Q: The target is Arabidopsis thaliana chloroplastic 10 kDa chaperonin 2: IKAISTKWEPTKVVPQADRVLVRLEDLPIKSSGGVLLPKAAVKFERYLTGEIISVGSEVGQQVGPGKRVLFSDVSAYEVDLGTDARHCFCKESDLLALVE

The starting binder is: SSNAEMIREYEAMLRYDLASRANIERALRIARGAGASRKVIRRIERHLRRVNRVIRQTREMIARLAQ

Predicted starting complex, target first:
Amino acid sequence: IKAISTKWEPTKVVPQADRVLVRLEDLPIKSSGGVLLPKAAVKFERYLTGEIISVGSEVGQQVGPGKRVLFSDVSAYEVDLGTDARHCFCKESDLLALVE
Amino acid sequence: SSNAEMIREYEAMLRYDLASRANIERALRIARGAGASRKVIRRIERHLRRVNRVIRQTREMIARLAQ
Repeated sequence: IKAISTKWEPTKVVPQADRVLVRLEDLPIKSSGGVLLPKAAVKFERYLTGEIISVGSEVGQQVGPGKRVLFSDVSAYEVDLGTDARHCFCKESDLLALVE
Repeated sequence: SSNAEMIREYEAMLRYDLASRANIERALRIARGAGASRKVIRRIERHLRRVNRVIRQTREMIARLAQ
């Protein structure tokens, strides 16, 4: 049967290079709420929190699985792993703080 | 009619701007509580000043269109 959707084990997903995989704690990564904005609107980056699930080979040792982080969504990119949780990749450089 | 449509557009912008400000304010509280570096704090504070400026401009435009 080839129609079965694929579920990913998040801990087995390995980010490239300097990226981390984060399980999101915040709901609104995709939500300006679908609101249509005039062309003149200024778009602002958002700050999100989440738990690091896995890290790329170039990520420093202070950042690892299990750490909770505050990060900027400026280069974040959401990925559908087929689970109930929402995930994104982001660069280590966009991590702003370890949140305890 | 045309002013009414423009006012509705600017009100949508204002709702977005206010939501953005709330997100930035939350981020600042989290960063301060986590002991983030001064550089990180100043980055978030600068962002907050930018959004506040945009909110003022949007409210001024709505006020002008409503006259």

A: Every structure and binding outcome here is computed, not measured.

Q: Is Ala31Met worth pursuing for binding?

A: No, it is predicted to bind far worse. Ala31, on the binder's first helix, only grazes target Leu70. With methionine there is no reliable placement of the binder, which suggests little room for a long side chain.

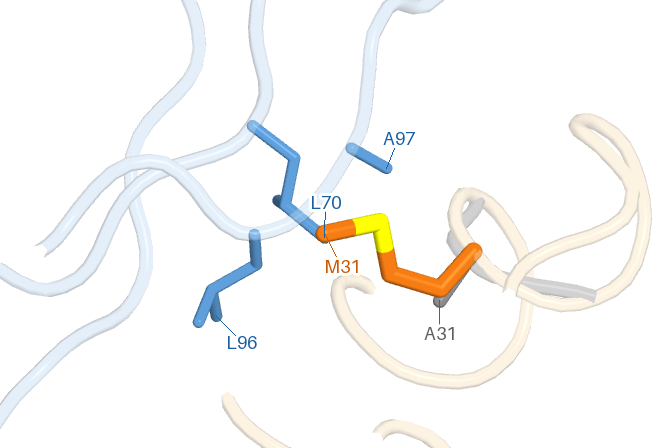
Ala31Met overlaid on the reference pose near Leu70, Leu96 and Ala97, with the old side chain gray, the new one orange and target residues blue. These views use one predicted model apiece and draw its polar contacts as dashes; some don't hold up in repeat predictions, and the text doesn't count them.

Q: How does Asn23Leu bind compared with the reference?

A: Much more weakly, by prediction. Asn23, in helix 1, lies against target Arg46 and Tyr47 and hydrogen-bonds to the Tyr47 backbone. Leucine's side chain cannot make that bond, and the binder adopts another pose, with Leu23 against target Leu70.

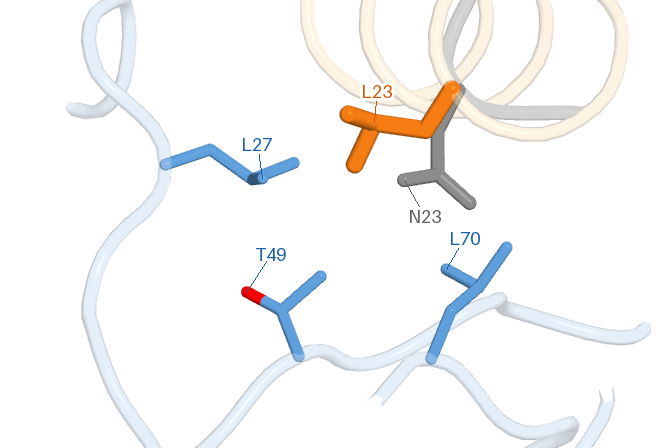
Asn23Leu near target Leu27, Thr49 and Leu70, with the old binder overlaid on the new pose.

Q: True or false: Val54Ile and the reference bind about equally.

A: True, as modelled. Val54, in helix 2, touches target Phe44. The slightly larger isoleucine keeps that contact and reaches target Val42 too, without evident benefit, so valine stays.

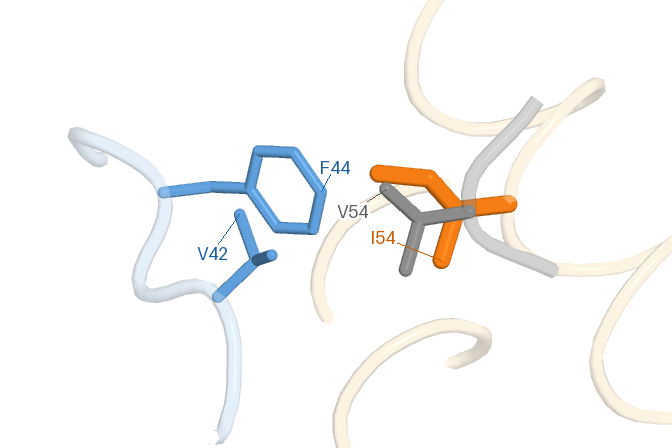
Val54Ile with target Val42 and Phe44.

Q: Is Glu9Trp an improvement?

A: No, it is a predicted step backward. Glu9, early in helix 1, just brushes target Pro38, whereas tryptophan rests against it. Aromatic rings often pair well with proline, so this contact doesn't explain the loss.

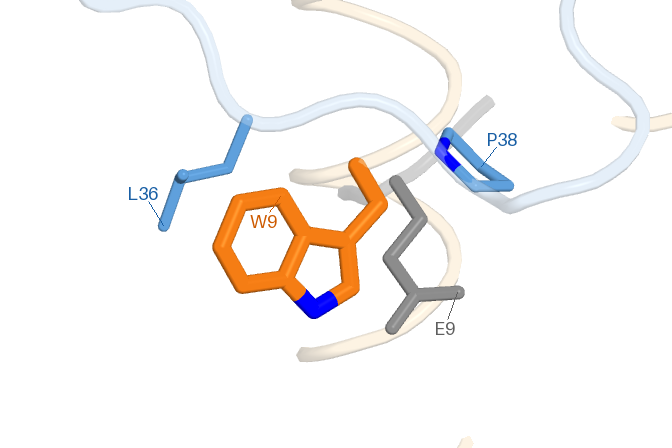
Glu9Trp with target Leu36 and Pro38.

Q: If the binder carried Asn23Phe, would binding get stronger?

A: No, it is expected to weaken sharply, and the complex has no dependable pose. Phenylalanine removes the amide that bonds to the target's Tyr47 backbone and adds a ring that may not fit there.

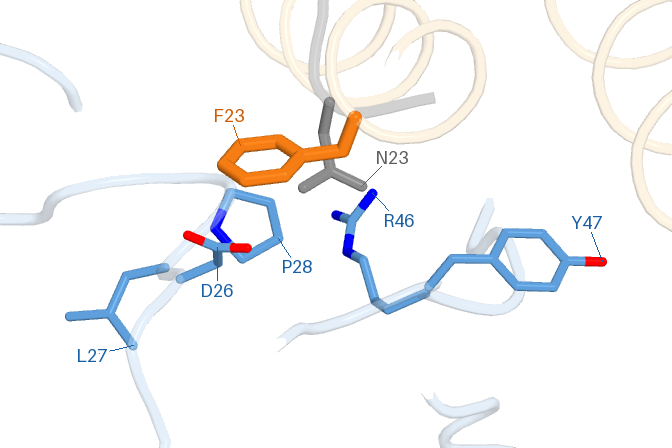
Asn23Phe with target Asp26, Leu27, Pro28, Arg46 and Tyr47.

Q: Would Tyr16Val be expected to raise or lower binding?

A: Neither; predicted binding is about unchanged. Tyr16, in helix 1, touches target Ser32, Leu37, Lys43 and Phe44 and hydrogen-bonds to the Phe44 backbone. Valine keeps only Leu37, so the other contacts seem to matter less than their appearance suggests. The reference keeps tyrosine.

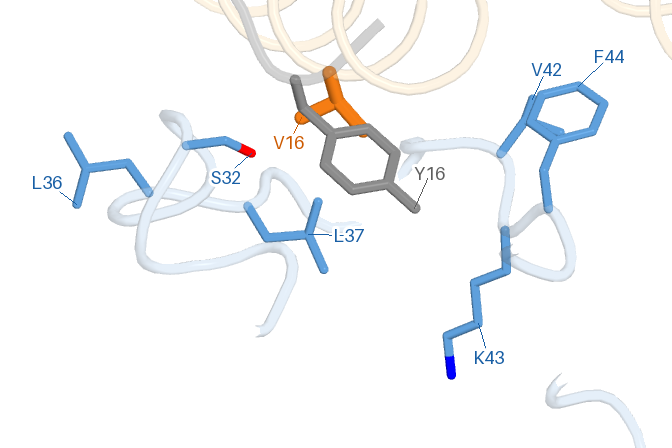
Tyr16Val with target Ser32, Leu37, Lys43 and Phe44.

Q: Does Ala31Phe merit pursuing for binding?

A: No, predicted binding is far worse. As with methionine, alanine's light touch on target Leu70 gives way to an uncertain pose. Both mutants suggest that helix 1 sits too close to the target here to take bulk.

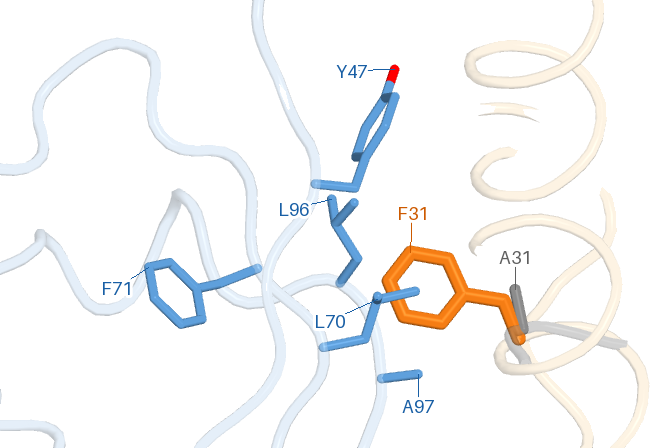
Ala31Phe overlaid on the reference pose near target Tyr47, Leu70, Phe71, Leu96 and Ala97.

Q: How does Ala27Ile compare with the reference?

A: It is modelled as binding much more weakly. Ala27, a turn earlier on helix 1, nestles against target Tyr47. Isoleucine is hydrophobic too, but yields no trustworthy pose, perhaps because its branched side chain holds the helix away.

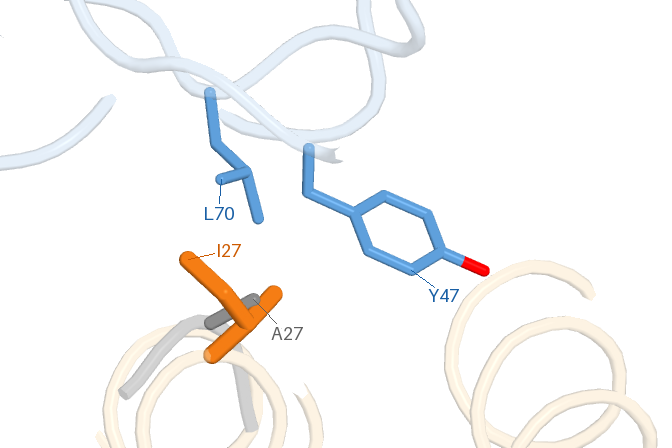
Ala27Ile with target Tyr47 and Leu70.

Q: True or false: Asp17Tyr binds about as well as the reference.

A: False; it is predicted to bind far better. Asp17, in helix 1, hardly reaches target Val42 and Phe44. Tyrosine lies against both and Ala41, and hydrogen-bonds to the Val42 backbone. This hydrophobic loop probably prefers a ring to a carboxylate, while offering the hydroxyl a partner. Binder Met13 also gains target Ala40, though binder Arg26 loses its salt bridge to target Asp26. This mutant becomes the reference.

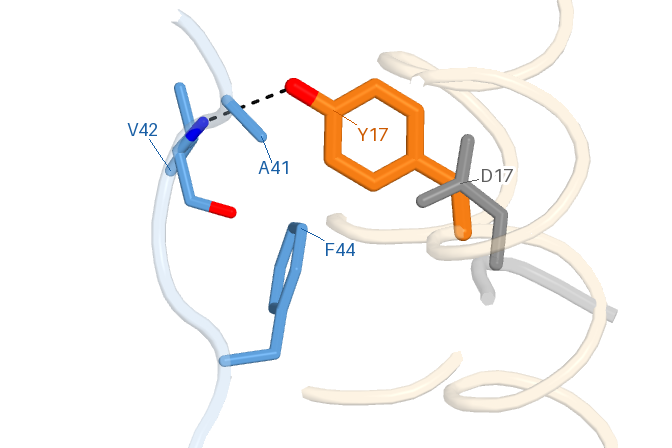
Asp17Tyr with target Ala41, Val42 and Phe44.

Q: Does Asn23His improve on that reference?

A: No, it is a large step backward in the prediction. Histidine keeps the contact with target Arg46 and the bond to the Tyr47 backbone, but no longer nestles against Tyr47. Elsewhere, binder Arg43 gains a hydrogen bond to target Ser72, while binder Tyr16 and Ala27 lose target Lys43 and Leu70, respectively. The backbone bond alone is apparently not enough; shape seems to matter too.

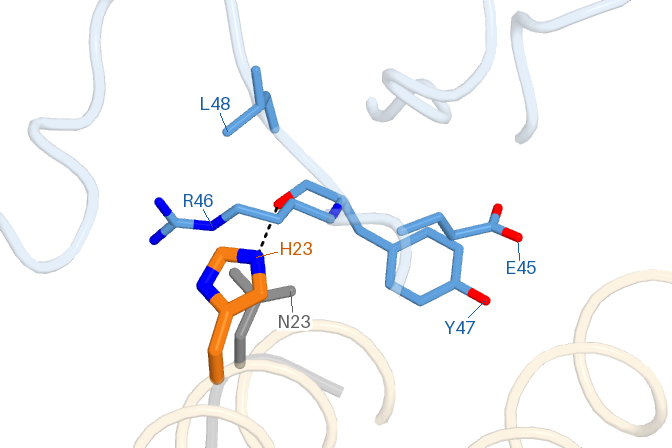
Asn23His with target Glu45, Arg46, Tyr47 and Leu48.

Q: Would Ala27Lys strengthen binding?

A: No, it is expected to weaken it. Lysine retains alanine's contacts with target Tyr47 and Leu70, adding a salt bridge to Asp26 and hydrogen bonds to Thr49 and the Tyr47 backbone. But binder Asn23 loses target Arg46, and binder Ile30 loses Leu70. The polar gains may not repay the disturbance caused by a larger residue.

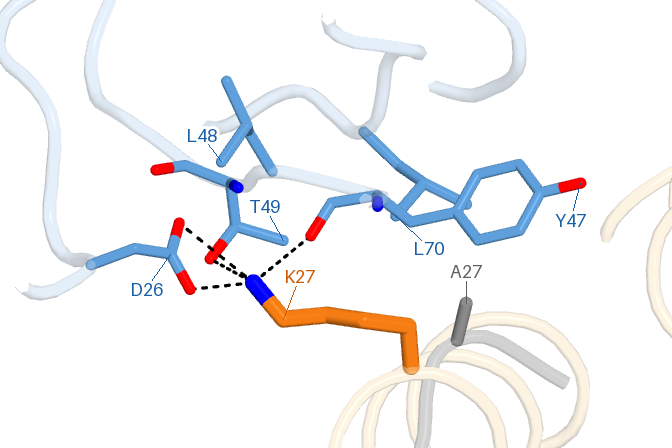
Ala27Lys with target Asp26, Tyr47, Thr49 and Leu70.

Q: Is Arg15Lys likely to raise or lower binding?

A: Neither, according to the prediction. Arg15, in helix 1, only skims target Val35, and lysine keeps the charge but makes no lasting contact. Binder Met13 and Tyr17 lose target Ala40 and Ala41, respectively, at no clear cost. The position looks peripheral, and arginine stays.

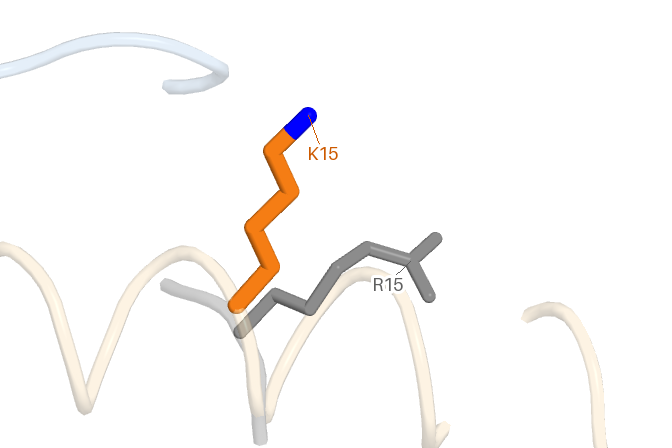
Arg15Lys, with no target residue close enough to be drawn.

Q: Is His47Tyr worth pursuing?

A: Not for binding, which is predicted to stay about level. Binder His47, in helix 2, touches target Glu45 and hydrogen-bonds to target Tyr47. The new tyrosine lies against Phe44, Glu45 and Tyr47, bonding instead to the Glu45 backbone. Binder Ile44 loses target Tyr47 and Met13 loses Ala40, so gains and losses may cancel. The reference is unchanged.

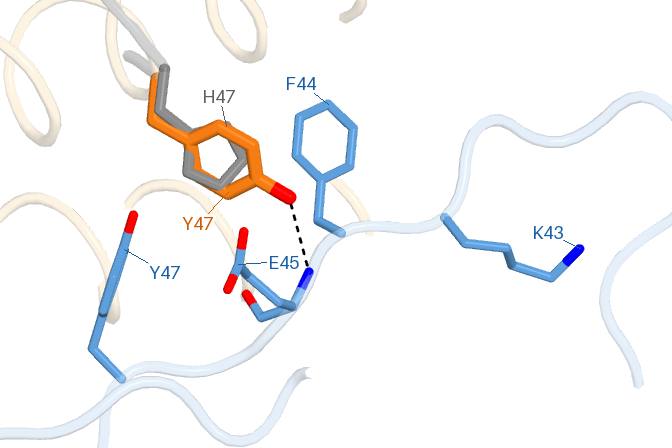
Binder His47Tyr with target Lys43, Phe44, Glu45 and Tyr47.

Q: How does Asn23Leu bind now that the reference carries Tyr17?

A: Again much more weakly, as computed. Asparagine's hold on target Arg46 and Tyr47 is lost, and the binder shifts so that leucine meets target Leu70. Tyr17 does not appear to compensate.

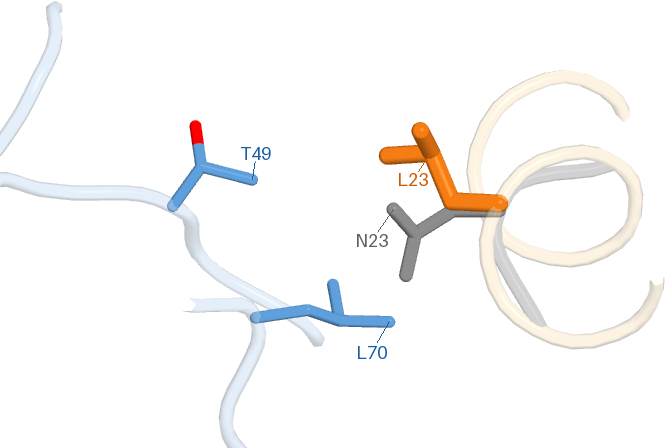
Asn23Leu near target Thr49 and Leu70, with the old binder overlaid on the new pose.

Q: True or false: Asn23Tyr and the reference bind about equally.

A: False; predicted binding is far worse. Tyrosine loses the backbone bond and only grazes target Leu27 to Ile29 and Arg46 to Leu48, while binder Met13 loses target Ala40. Taken with leucine, phenylalanine and histidine, this suggests a site that needs both asparagine's compact shape and its polarity.

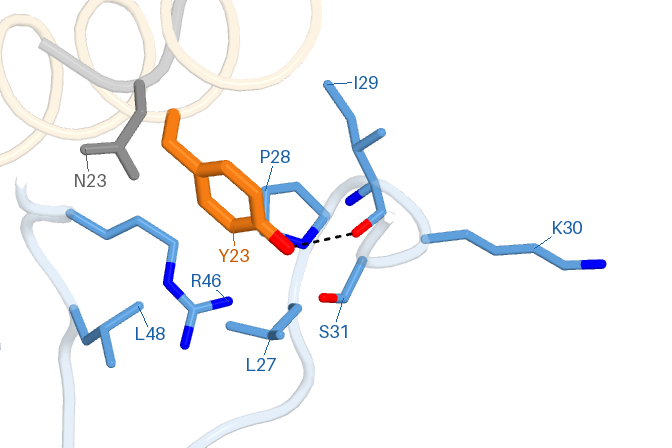
Asn23Tyr with target Leu27, Pro28, Ile29, Arg46 and Leu48.

Q: Is Ala27Arg an improvement?

A: No, it is a major predicted setback. Where alanine fits against target Tyr47 and Leu70, arginine leaves the pose unresolved. As with isoleucine and lysine, limited space is the likely problem, even with target Asp26 nearby to attract a positive charge.

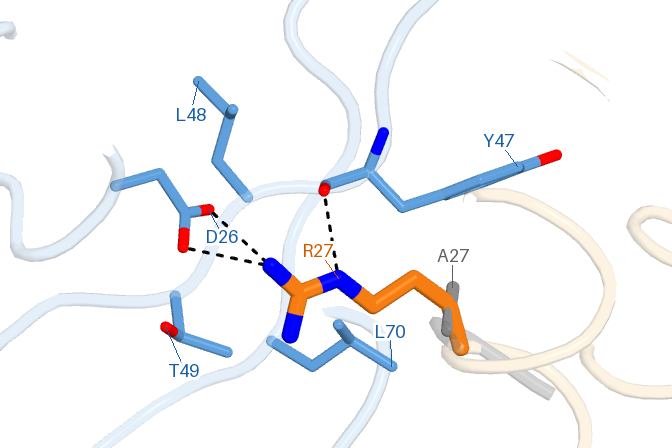
Ala27Arg with target Asp26, Tyr47, Thr49 and Leu70.

Q: With His47Asp, would binding get stronger?

A: Yes, it is predicted to. Aspartate keeps histidine's hydrogen bond to target Tyr47, and a carboxylate is a good acceptor for a tyrosine hydroxyl. However, it sits near the like-charged target Glu45, and binder Met13 and Ala27 lose target Ala40 and Leu70, respectively. A better hydrogen bond is plausible, but the contacts don't fully explain the gain. This mutant becomes the reference.

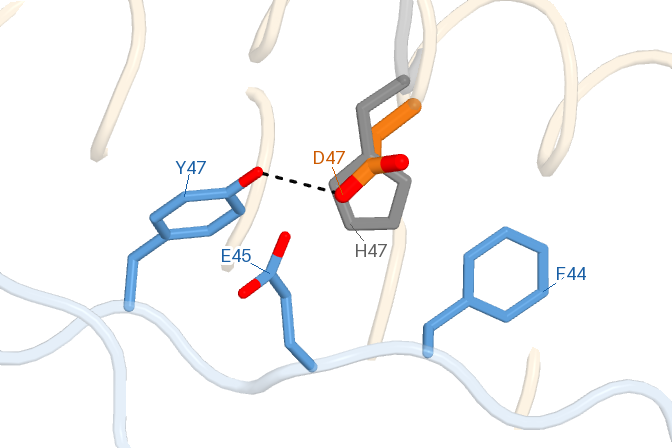
Binder His47Asp with target Phe44, Glu45 and Tyr47.

Q: Should Val40Thr raise or lower binding?

A: Neither; modelled binding is about the same. Val40, in helix 2, touches target Leu96. The similarly shaped threonine keeps that contact and bonds to the Leu96 backbone, and binder Arg43 also reaches Leu96. The new bond may only offset the cost of taking a hydroxyl out of water. Valine stays.

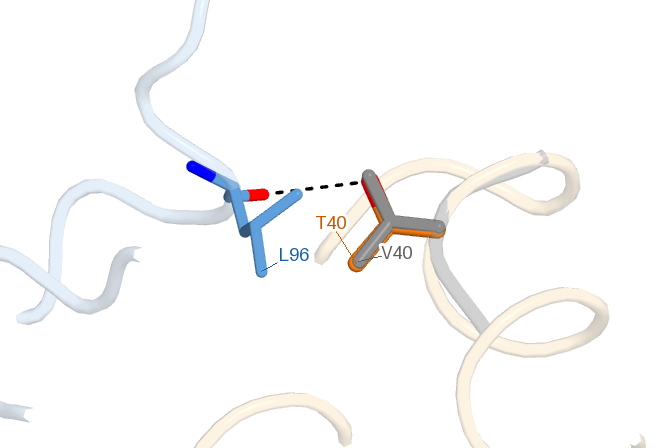
Val40Thr with target Leu96.

Q: Is Arg43Met worth pursuing for binding?

A: No, predicted binding is essentially unchanged. Arg43, in helix 2, forms a salt bridge with target Glu45, which methionine trades for a nonpolar contact with target Leu96. The two seem roughly interchangeable, and arginine stays.

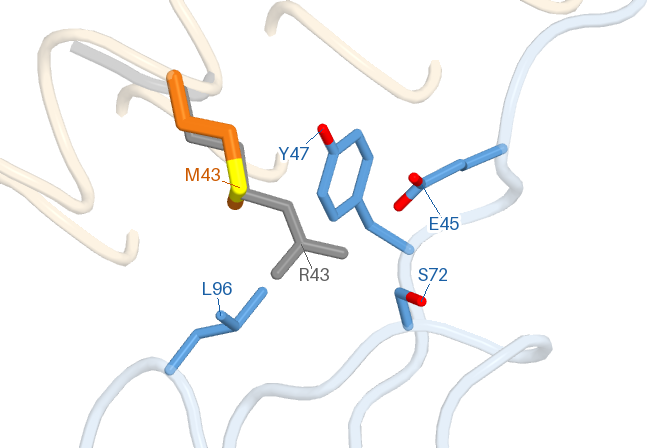
Arg43Met with target Glu45, Tyr47, Ser72 and Leu96.

Q: Which design comes out best overall?

A: Asp17Tyr+His47Asp, which has a confidently modelled interface and is predicted to bind far better than the start. Its sequence is: SSNAEMIREYEAMLRYYLASRANIERALRIARGAGASRKVIRRIERDLRRVNRVIRQTREMIARLAQ

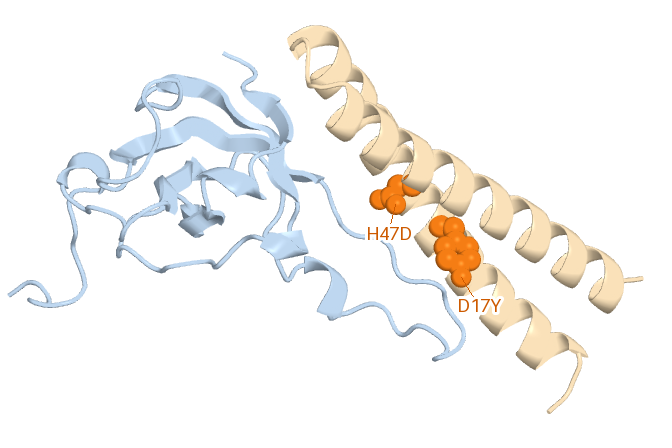
The final complex, with the target pale blue, the binder pale orange and the Asp17Tyr and His47Asp side chains as orange spheres.

Q: What does this target want from a binder?

A: The predictions favor covering the target's loop at Val42 and Phe44, with binder Tyr17 supplying a ring and a backbone hydrogen bond, and Ser20, Arg50, Val51 and Val54 surrounding Phe44. At target Tyr47, they favor Asn23 bonding to the backbone, Asp47 as a further hydrogen-bond partner, and Ile24, Ala27 and Ile44 as nonpolar neighbours. Binder Ile30 and Ala34 extend the interface toward target Leu70 and Val99, and Arg26 pairs with target Asp26 again in the final model, though these positions are untested.

Binder positions 15, 16, 40, 43 and 54 each tolerate the one substitution tried. The predictions argue against replacing Asn23, enlarging Ala27 or Ala31, or putting tryptophan at position 9. Here, preserving the close fit of helix 1 appears to count for more than adding contacts.